The starting design is a 65-residue minibinder that lays its second strand alongside a strand of its target, a JmjC domain-containing protein from bdelloid rotifers (Bdelloidea).

Target sequence, possibly a single domain: MSVAKCFTDFHIDMGGSSVWYHLLKGKKVFWLIPPTESHLRLYEEWILSGRQNECFFADLCSSNDCQMIILEPGWTFFLPSGWIHGVYTMEDSLVFGGNFLHSFKIPMQIQVWTIERKVRVPDRFRYPYFIESMWYVIQRYVHCLTGITHIADDW

Starting binder: MKLKKEIPFDGDVADLIDLLEESDSGGLFIILFKADNPEIRFLLPDGKRVVFDIDKKRIRIYSPN

Co-folded model of the target and the binder:
């Protein structure tokens, strides 16, 4: 749960992990900067400067290089490895999410989602409680792990 | 954001993701979707946005300008 009017300063998730977020309640704003060589160099310099309290990182980048999204209830957001991001919680928020170090085949996860939409998941599981829908997506993703050998590629 | 192109696309979401991963984005795109919305949104590193309507089988491409 996140508290309203809380800002999480710009960062890259540890280990270069990818992340997924699903917002159940509230409203969050994300500032997103792609991990180009120049942006990563600026980010390192900004971290080493120690002046994060004085400098909003996106102001060091071209305004065209920073994308902003507003995450509202029911939306799911996948952020790939390396993106520099800052987060402002506009309203008290409840988020489900996770980090992962190896890319699954994202197409499979979303394809499972579209199939489940078409086959009419029972009303109780469809109804506005996204937890049930995400549970089906996660369950399908787990079931596809044996077909997605990429998690095991390096062993 | 300005609509620059709208094209039919007879593939599924997996086909589109494969095309985007083969493009200049290198697989570094953000994906945004909602359970009851047929539009899946892709935010590319260059600032373009790609919207695939899975019901209508159409892709809309937006650029910042």
């Amino acid at each position: 749960m996140s508290v309203a009017k809380c800002f999480t300063d710009f960062h890259i998730d540890m280990g270069g992990s990818s992340v997924w977020y699903h917002l159940l309640k509230g409203k969050k704003v994300f500032w997103l900067i792609p991990p180009t060589e120049s942006h990563l160099r600026l980010y390192e310099e900004w971290i080493l400067s120690g002046r994060q309290n004085e400098c909003f990182f996106a102001d060091l980048c071209s305004s065209n290089d920073c994308q902003m999204i507003i995450l509202e209830p029911g939306w799911t957001f996948f952020l790939p490895s390396g993106w520099i991001h800052g987060v402002y919680t506009m309203e008290d928020s409840l988020v489900f999410g996770g980090n992962f170090l190896h890319s699954f085949k994202i197409p499979m996860q979303i394809q499972v989602w579209t199939i489940e939409r078409k086959v009419r998941v029972p009303d109780r599981f469809r109804y506005p409680y996204f937890i049930e829908s995400m549970w089906y997506v996660i369950q399908r993703y787990v079931h596809c792990l044996t077909g997605i050998t990429h998690i095991a590629d390096d062993w | 954001m300005k609509l620059k192109k709208e094209i039919p696309f007879d593939g599924d979401v997996a086909d589109l993701i494969d095309l985007l991963e083969e493009s200049d984005s290198g697989g570094l795109f953000i994906i945004l979707f909602k359970a009851d919305n047929p539009e899946i949104r892709f935010l590319l590193p260059d600032g373009k946005r790609v919207v695939f309507d899975i019901d209508k089988k159409r892709i809309r491409i937006y650029s910042p300008n």

Binder Ile31 and Phe33 pair with target Phe78 and Thr76 through backbone hydrogen bonds. Binder Ile30 rests against target Leu32, Phe77, Leu79 and Trp83, while the binder's own Leu32 meets target Ile69, Trp75 and Phe77. The binder's first helix leans on target Ile106, Pro107 and Ile110. All structures and effects on binding here are a model's predictions, presumably reasonable but not measured.

Each round alters the current lead, meaning the best design so far, and every replacement is in the binder.

Problem: What does p.Ile31Leu + p.Leu32Trp, in the second strand, do to the starting design?

Solution: The pair is predicted to boost binding and is carried forward. Leu31 keeps the backbone bond to target Phe78 and packs against that residue instead of target Ile106 and Ile110. Trp32 offers a broader surface to the same three target partners. Binder Asn37 gains target Trp75, and binder Leu43 gains target Ile69 and Trp83, although a hydrogen bond to target Gln67 and a contact with target Pro34 disappear. Fuller hydrophobic packing may be responsible, but neither replacement can be credited alone.

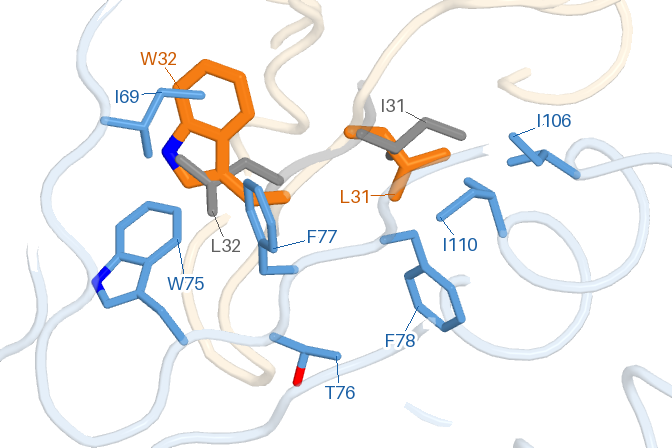
Close-up of p.Ile31Leu + p.Leu32Trp, with old side chains gray, new ones orange and target residues, including Ile69, Trp75, Phe77 and Phe78, blue. The close-ups each come from a single predicted structure, whose polar contacts are dashed; a bond that most other predictions lack is treated as absent in the text.

Problem: How does p.Phe33Met, further along that strand, fare?

Solution: Predicted binding is weaker. Met33 preserves the backbone bond to target Thr76 but loses the ring's packing against target Thr76 and Phe78, and the binder shifts. A flexible chain seems a poor substitute for a flat aromatic face here.

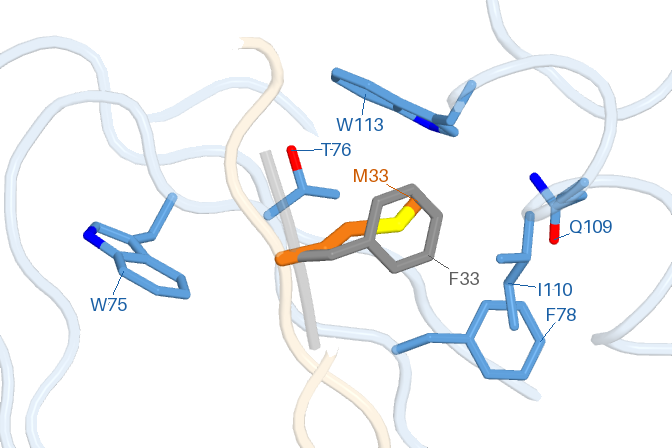
The p.Phe33Met replacement beside target Thr76, Phe78 and Trp113.

Problem: What follows from the loop replacements p.Phe29Val + p.Asp36Pro?

Solution: This design is predicted to bind much worse. Position 29 only grazes the target before and after, and position 36 has no stable partner either way. The binder moves, and its Asn37 leaves target Trp75. Proline could restrict the loop that holds Asn37, though this round cannot separate the two changes.

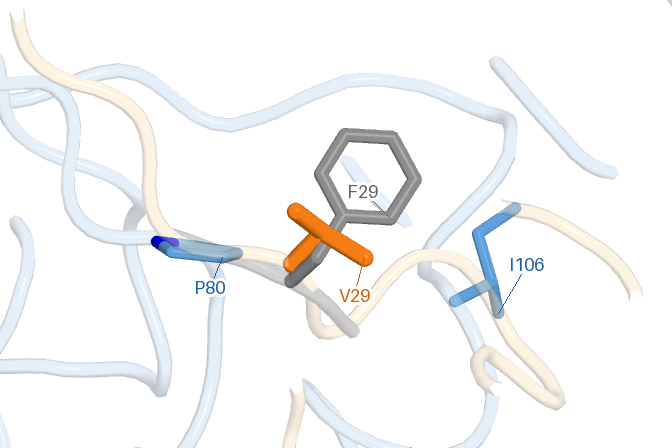
The p.Phe29Val replacement with target Pro80 and Ile106.

Problem: What happens with p.Ile30Ala + p.Asp36Pro, in the second strand and the following loop?

Solution: Predicted binding is far weaker. Ile30 fills a hydrophobic patch of target Leu32, Phe77, Leu79, Pro80 and Trp83, which alanine's methyl group hardly reaches. Pro36 merely brushes target Tyr141 and Leu145. In the altered pose, binder Asn37 loses target Trp75, and binder Leu43 trades target Ile69 for target Leu32. Both an underfilled patch and a constrained loop are plausible causes.

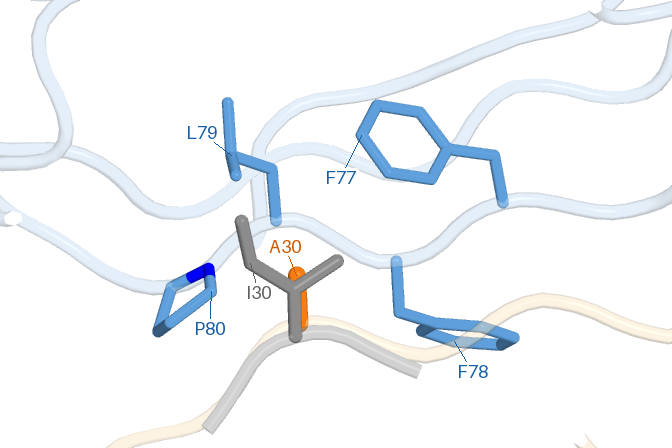
The p.Ile30Ala replacement near target Phe77, Leu79 and Pro80, with the old binder overlaid on the new pose.

Problem: How does the isomer swap p.Ile30Leu compare with the current lead?

Solution: It is predicted to diminish binding. Leucine reaches the same five target residues, but binder Leu43 loses target Ile69, and binder Asp36 comes near the likewise negative target Asp123. Isoleucine's branch close to the backbone may suit this strand better, suggesting that shape matters along with hydrophobicity.

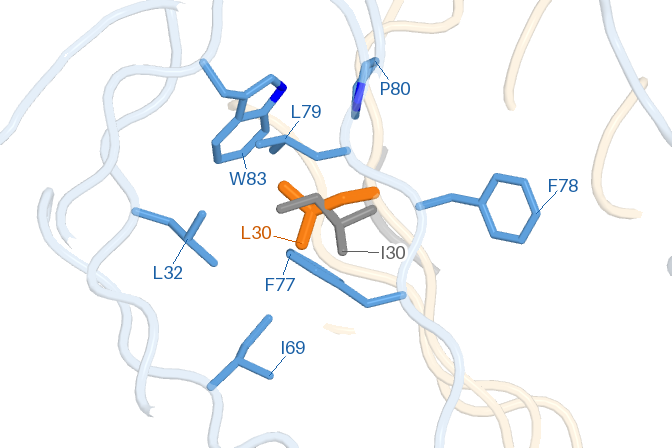
The p.Ile30Leu replacement among target Leu32, Phe77, Leu79, Pro80 and Trp83.

Problem: What comes of p.Phe29Leu + p.Leu31Ile, which restores the original residue at 31?

Solution: The result is predicted to bind far worse. Ile31 keeps the backbone bond and packing with target Phe78, while Leu29 only skims target Phe78 and Pro80. As the binder resettles, its Leu28 gains target Pro35 and its Leu43 loses target Trp83. These modest changes do not readily explain so large a drop.

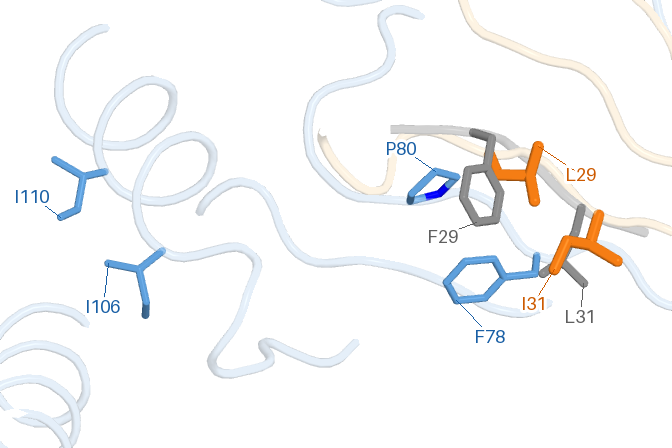
The p.Phe29Leu + p.Leu31Ile pair with target Phe78, Pro80, Ile106 and Ile110.

Problem: What is the effect of p.Pro45Phe, in the loop after the third strand?

Solution: Predicted binding is essentially unchanged, so the current lead stays. Proline lies against target Trp83, whereas phenylalanine, in a shifted pose, lies against target Pro34, Pro35 and Thr36. The new packing may simply offset the old.

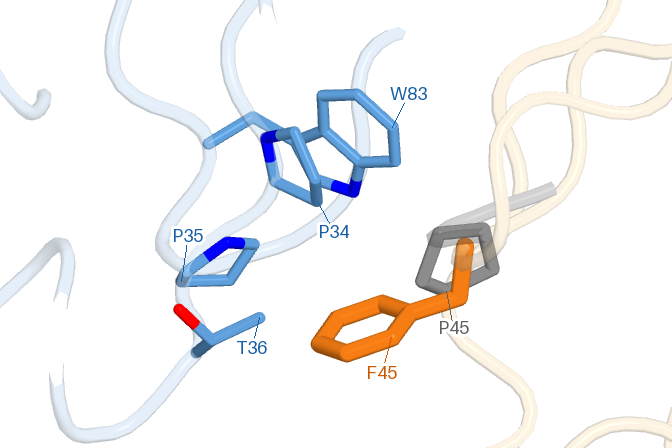
The p.Pro45Phe replacement beside target Pro34, Pro35, Thr36 and Trp83.

Problem: How does the binder respond to p.Ile17Tyr + p.Ile30Met, in the first helix and second strand?

Solution: Together they are predicted to diminish binding sharply. The pose changes, and position 17 moves from target Pro107 to target Pro128 and Ile131. Met30 picks up target Ile69 but gives up target Pro80 and Trp83, while binder Leu43 gains target Leu32. Uncovering one end of the hydrophobic patch may be costly, as may the bulky tyrosine.

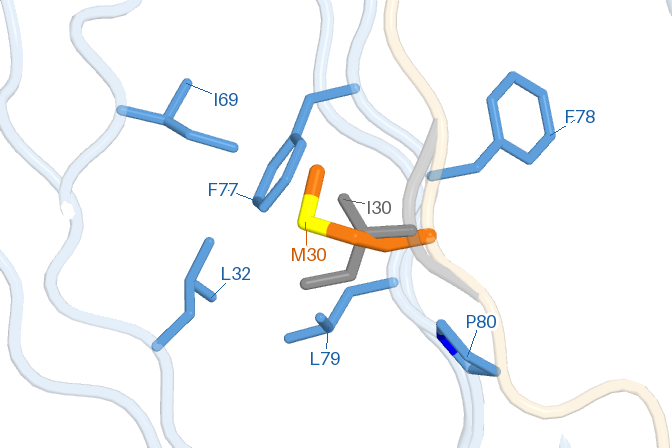
The p.Ile30Met replacement near target Leu32, Ile69, Phe77 and Leu79, with the old binder superimposed on the new pose.

Problem: What about p.Glu21Gln + p.Leu31His, in the same helix and strand?

Solution: Predicted binding is much weaker. Gln21 loses glutamate's faint touch on target Pro107, and His31 retains both the backbone bond and packing with target Phe78, although the binder moves. A polar ring may be less welcome than leucine beside phenylalanine, but the contacts do not settle the cause.

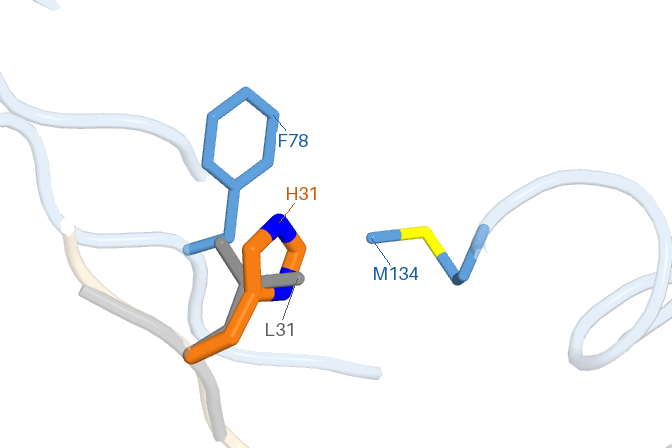
The p.Leu31His replacement with target Phe78 and Met134, the old binder laid over the new pose.

Problem: What does p.Glu21Ile + p.Phe29Leu, in the helix and the loop after it, do?

Solution: The design is predicted to bind worse. Ile21 finds no lasting partner, and Leu29 stays at the fringe of target Phe78 and Pro80. The binder shifts so that its Leu28 meets target Pro35, but its Leu43 and Pro45 leave target Trp83 and its Arg49 loses a hydrogen bond to target Gln67. Those indirect losses may outweigh the gain.

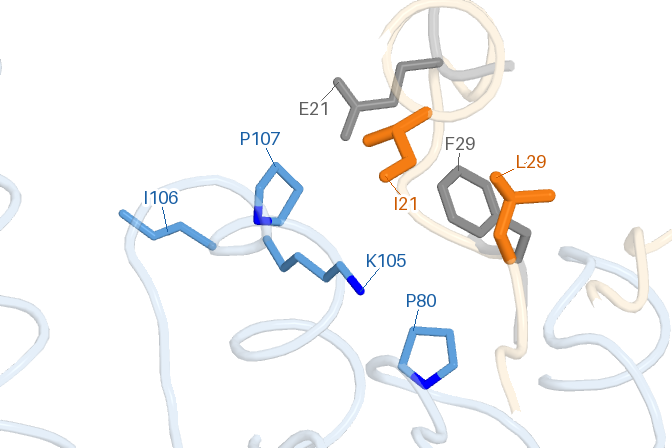
The p.Glu21Ile + p.Phe29Leu pair with target Pro80, Lys105, Ile106 and Pro107.

Problem: How does p.Asn37Ala + p.Arg41Gln, in a loop and the third strand, turn out?

Solution: It is predicted to diminish binding greatly. Binder Asn37 and Arg41 both lie against target Trp75; afterwards Ala37 has no stable contact and Gln41 scarcely reaches the ring. Amide and guanidinium groups can both stack on tryptophan, so uncovering it is a likely cause, with each replacement's share unknown.

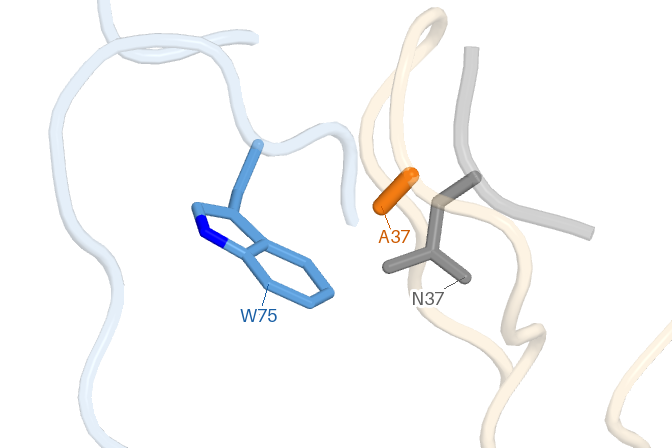
The p.Asn37Ala replacement beside target Trp75.

Problem: What results from p.Ile30Pro + p.Leu43Met, in the second and third strands?

Solution: Far weaker binding is predicted. Pro30 retains isoleucine's partners, while Met43 keeps target Gln67 but exchanges target Ile69 and Trp83 for target Leu32. With the pose displaced, binder Pro45 gains target Pro34 and binder Asn37 loses target Trp75. Proline lacks a backbone NH and may distort the strand, though the change at 43 could also matter.

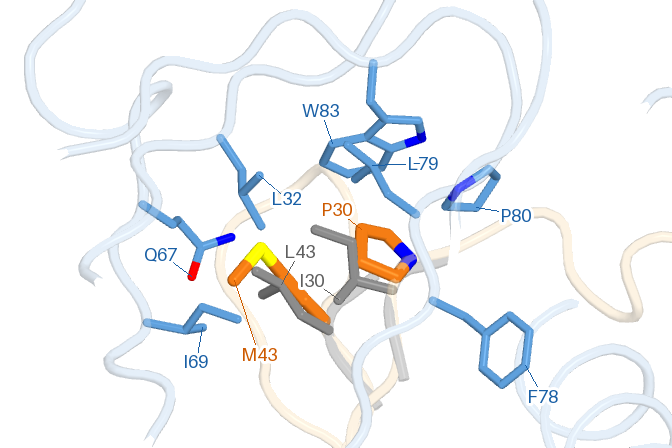
The p.Ile30Pro + p.Leu43Met pair near target Leu32, Gln67, Ile69 and Trp83, with the old binder overlaid on the new pose.

Problem: What does p.Lys34Met, just past the second strand, do?

Solution: This variant is predicted to bind much worse. Lys34 rests on target Gly74 and Trp75, whereas Met34 holds no consistent contact and the binder repositions. Methionine is similar in length, so lysine's charged tip may matter, although no salt bridge accounts for it.

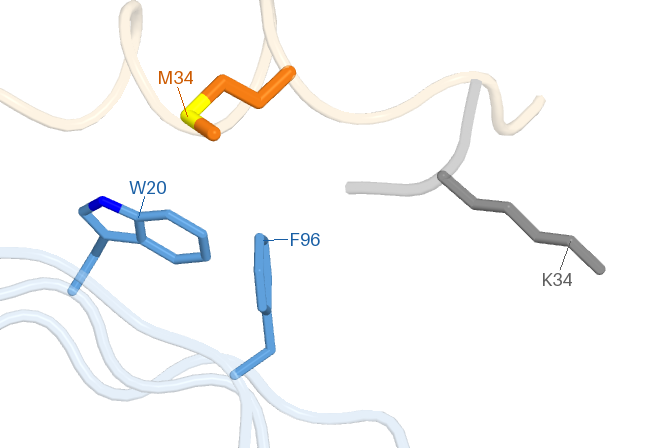
The p.Lys34Met replacement with target Trp20 and Phe96, the old binder superimposed on the new pose.

Problem: How does p.Arg41Phe, in the third strand, fare?

Solution: Predicted binding is far weaker. Phe41 still contacts target Trp75, but the binder shifts, its Leu43 loses target Ile69, and its Arg49 no longer bonds to target Gln67. Since glutamine here also belongs to a poorer design, arginine may supply a cation–π attraction that neutral side chains cannot.

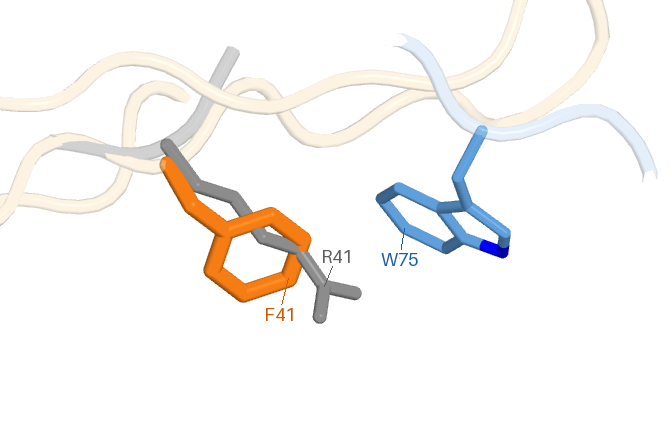
The p.Arg41Phe replacement beside target Trp75.

Problem: What does the loop replacement p.Phe29Val do by itself?

Solution: It is predicted to boost binding greatly, and this design becomes the current lead. Valine, like phenylalanine, only grazes target Pro80, but the pose adjusts and binder Leu28 settles against target Pro35. That contact also appears in both poorer designs carrying Leu29, so it cannot be the whole explanation. A small, β-branched residue may help the adjoining strand seat itself. The earlier drop with p.Phe29Val + p.Asp36Pro now points to the proline, alone or in combination.

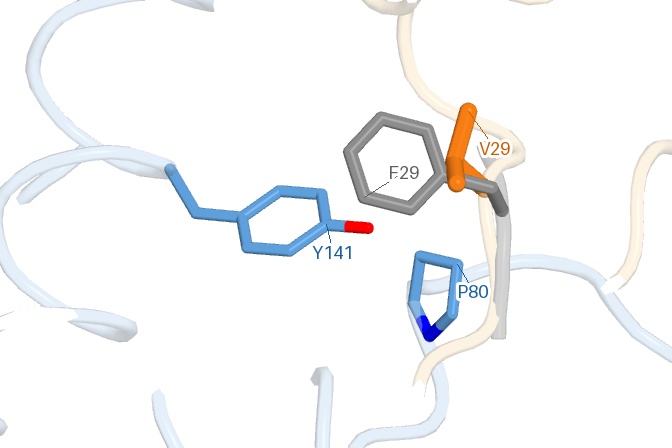
The p.Phe29Val replacement with target Pro80 and Tyr141, the old binder laid over the new pose.

Problem: With Val29 in place, what comes of the loop replacements p.Ala35Tyr + p.Pro45Phe?

Solution: The design is predicted to bind far worse. Tyr35, like alanine, hardly meets target Gly74. Phe45 turns proline's light touch into packing against target Pro34, Pro35, Thr36 and Trp83, while the pose changes and binder Leu28 moves from target Pro35 to target Pro80. Phe45, neutral earlier, may now compete with Leu28, or the tyrosine may be at fault.

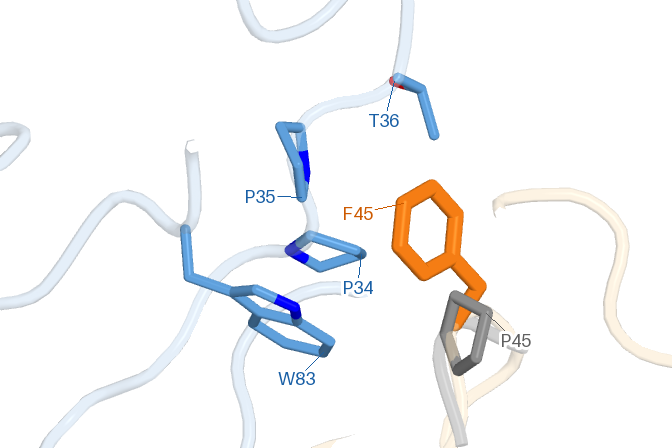
The p.Pro45Phe replacement among target Pro34, Pro35, Thr36 and Trp83.

Problem: What is the effect of p.Asp12Glu + p.Ile17Leu, before and within the first helix?

Solution: Predicted binding is much weaker. Neither position has a steady target partner before or after. The binder shifts, its Gly27 gains a backbone hydrogen bond to target Lys105, and its Leu43 loses target Trp83. Direct contacts do not explain the result; altered packing within the binder is one possibility.

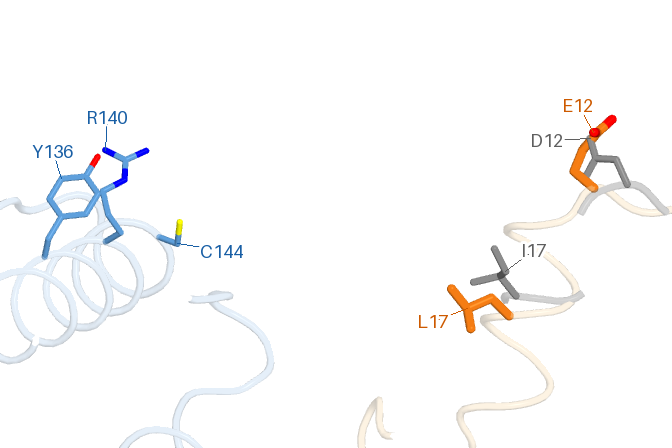
The p.Asp12Glu + p.Ile17Leu pair with target Tyr136, Arg140 and Cys144.

The best design overall carries p.Phe29Val + p.Ile31Leu + p.Leu32Trp and is predicted to bind far better than the start, with a confidently modelled interface.

Final binder: MKLKKEIPFDGDVADLIDLLEESDSGGLVILWFKADNPEIRFLLPDGKRVVFDIDKKRIRIYSPN

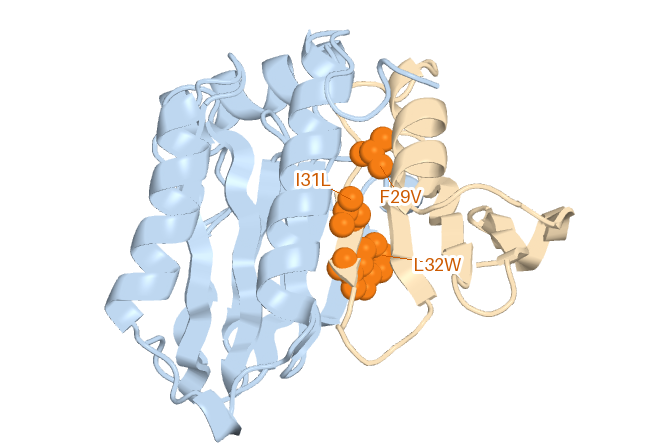
The whole final complex, with the target pale blue, the binder pale orange and the side chains that differ from the start as orange spheres.

For this target, the predictions favor a binder strand that pairs with the backbone of target Thr76 and Phe78 and carries well-fitted hydrophobic side chains. At binder position 30, isoleucine fares best of the residues tried on the patch around target Phe77, Leu79 and Trp83. Binder Leu31 meets target Phe78 and Tyr141, binder Trp32 covers target Ile69, Trp75 and Phe77, and the aromatic binder Phe33 lies on target Thr76 and Val137.

Around that strand, the predictions favor binder Lys34, Asn37 and Arg41 as polar neighbors of target Trp75, a hydrophobic binder Leu43 against target Ile69 and Trp83, and binder Arg49 hydrogen-bonding to target Gln67 and the backbone of target Met68. They also favor a compact valine at binder position 29, next to a Leu28 that packs against target Pro35 and forms a backbone hydrogen bond to target Trp83.

In the binder, they disfavor leucine at 30, methionine at 33 or 34, phenylalanine at 41 and probably proline at 36. Proline at 30, histidine at 31 and changes to the helix are suspect too, though each appears only alongside another replacement.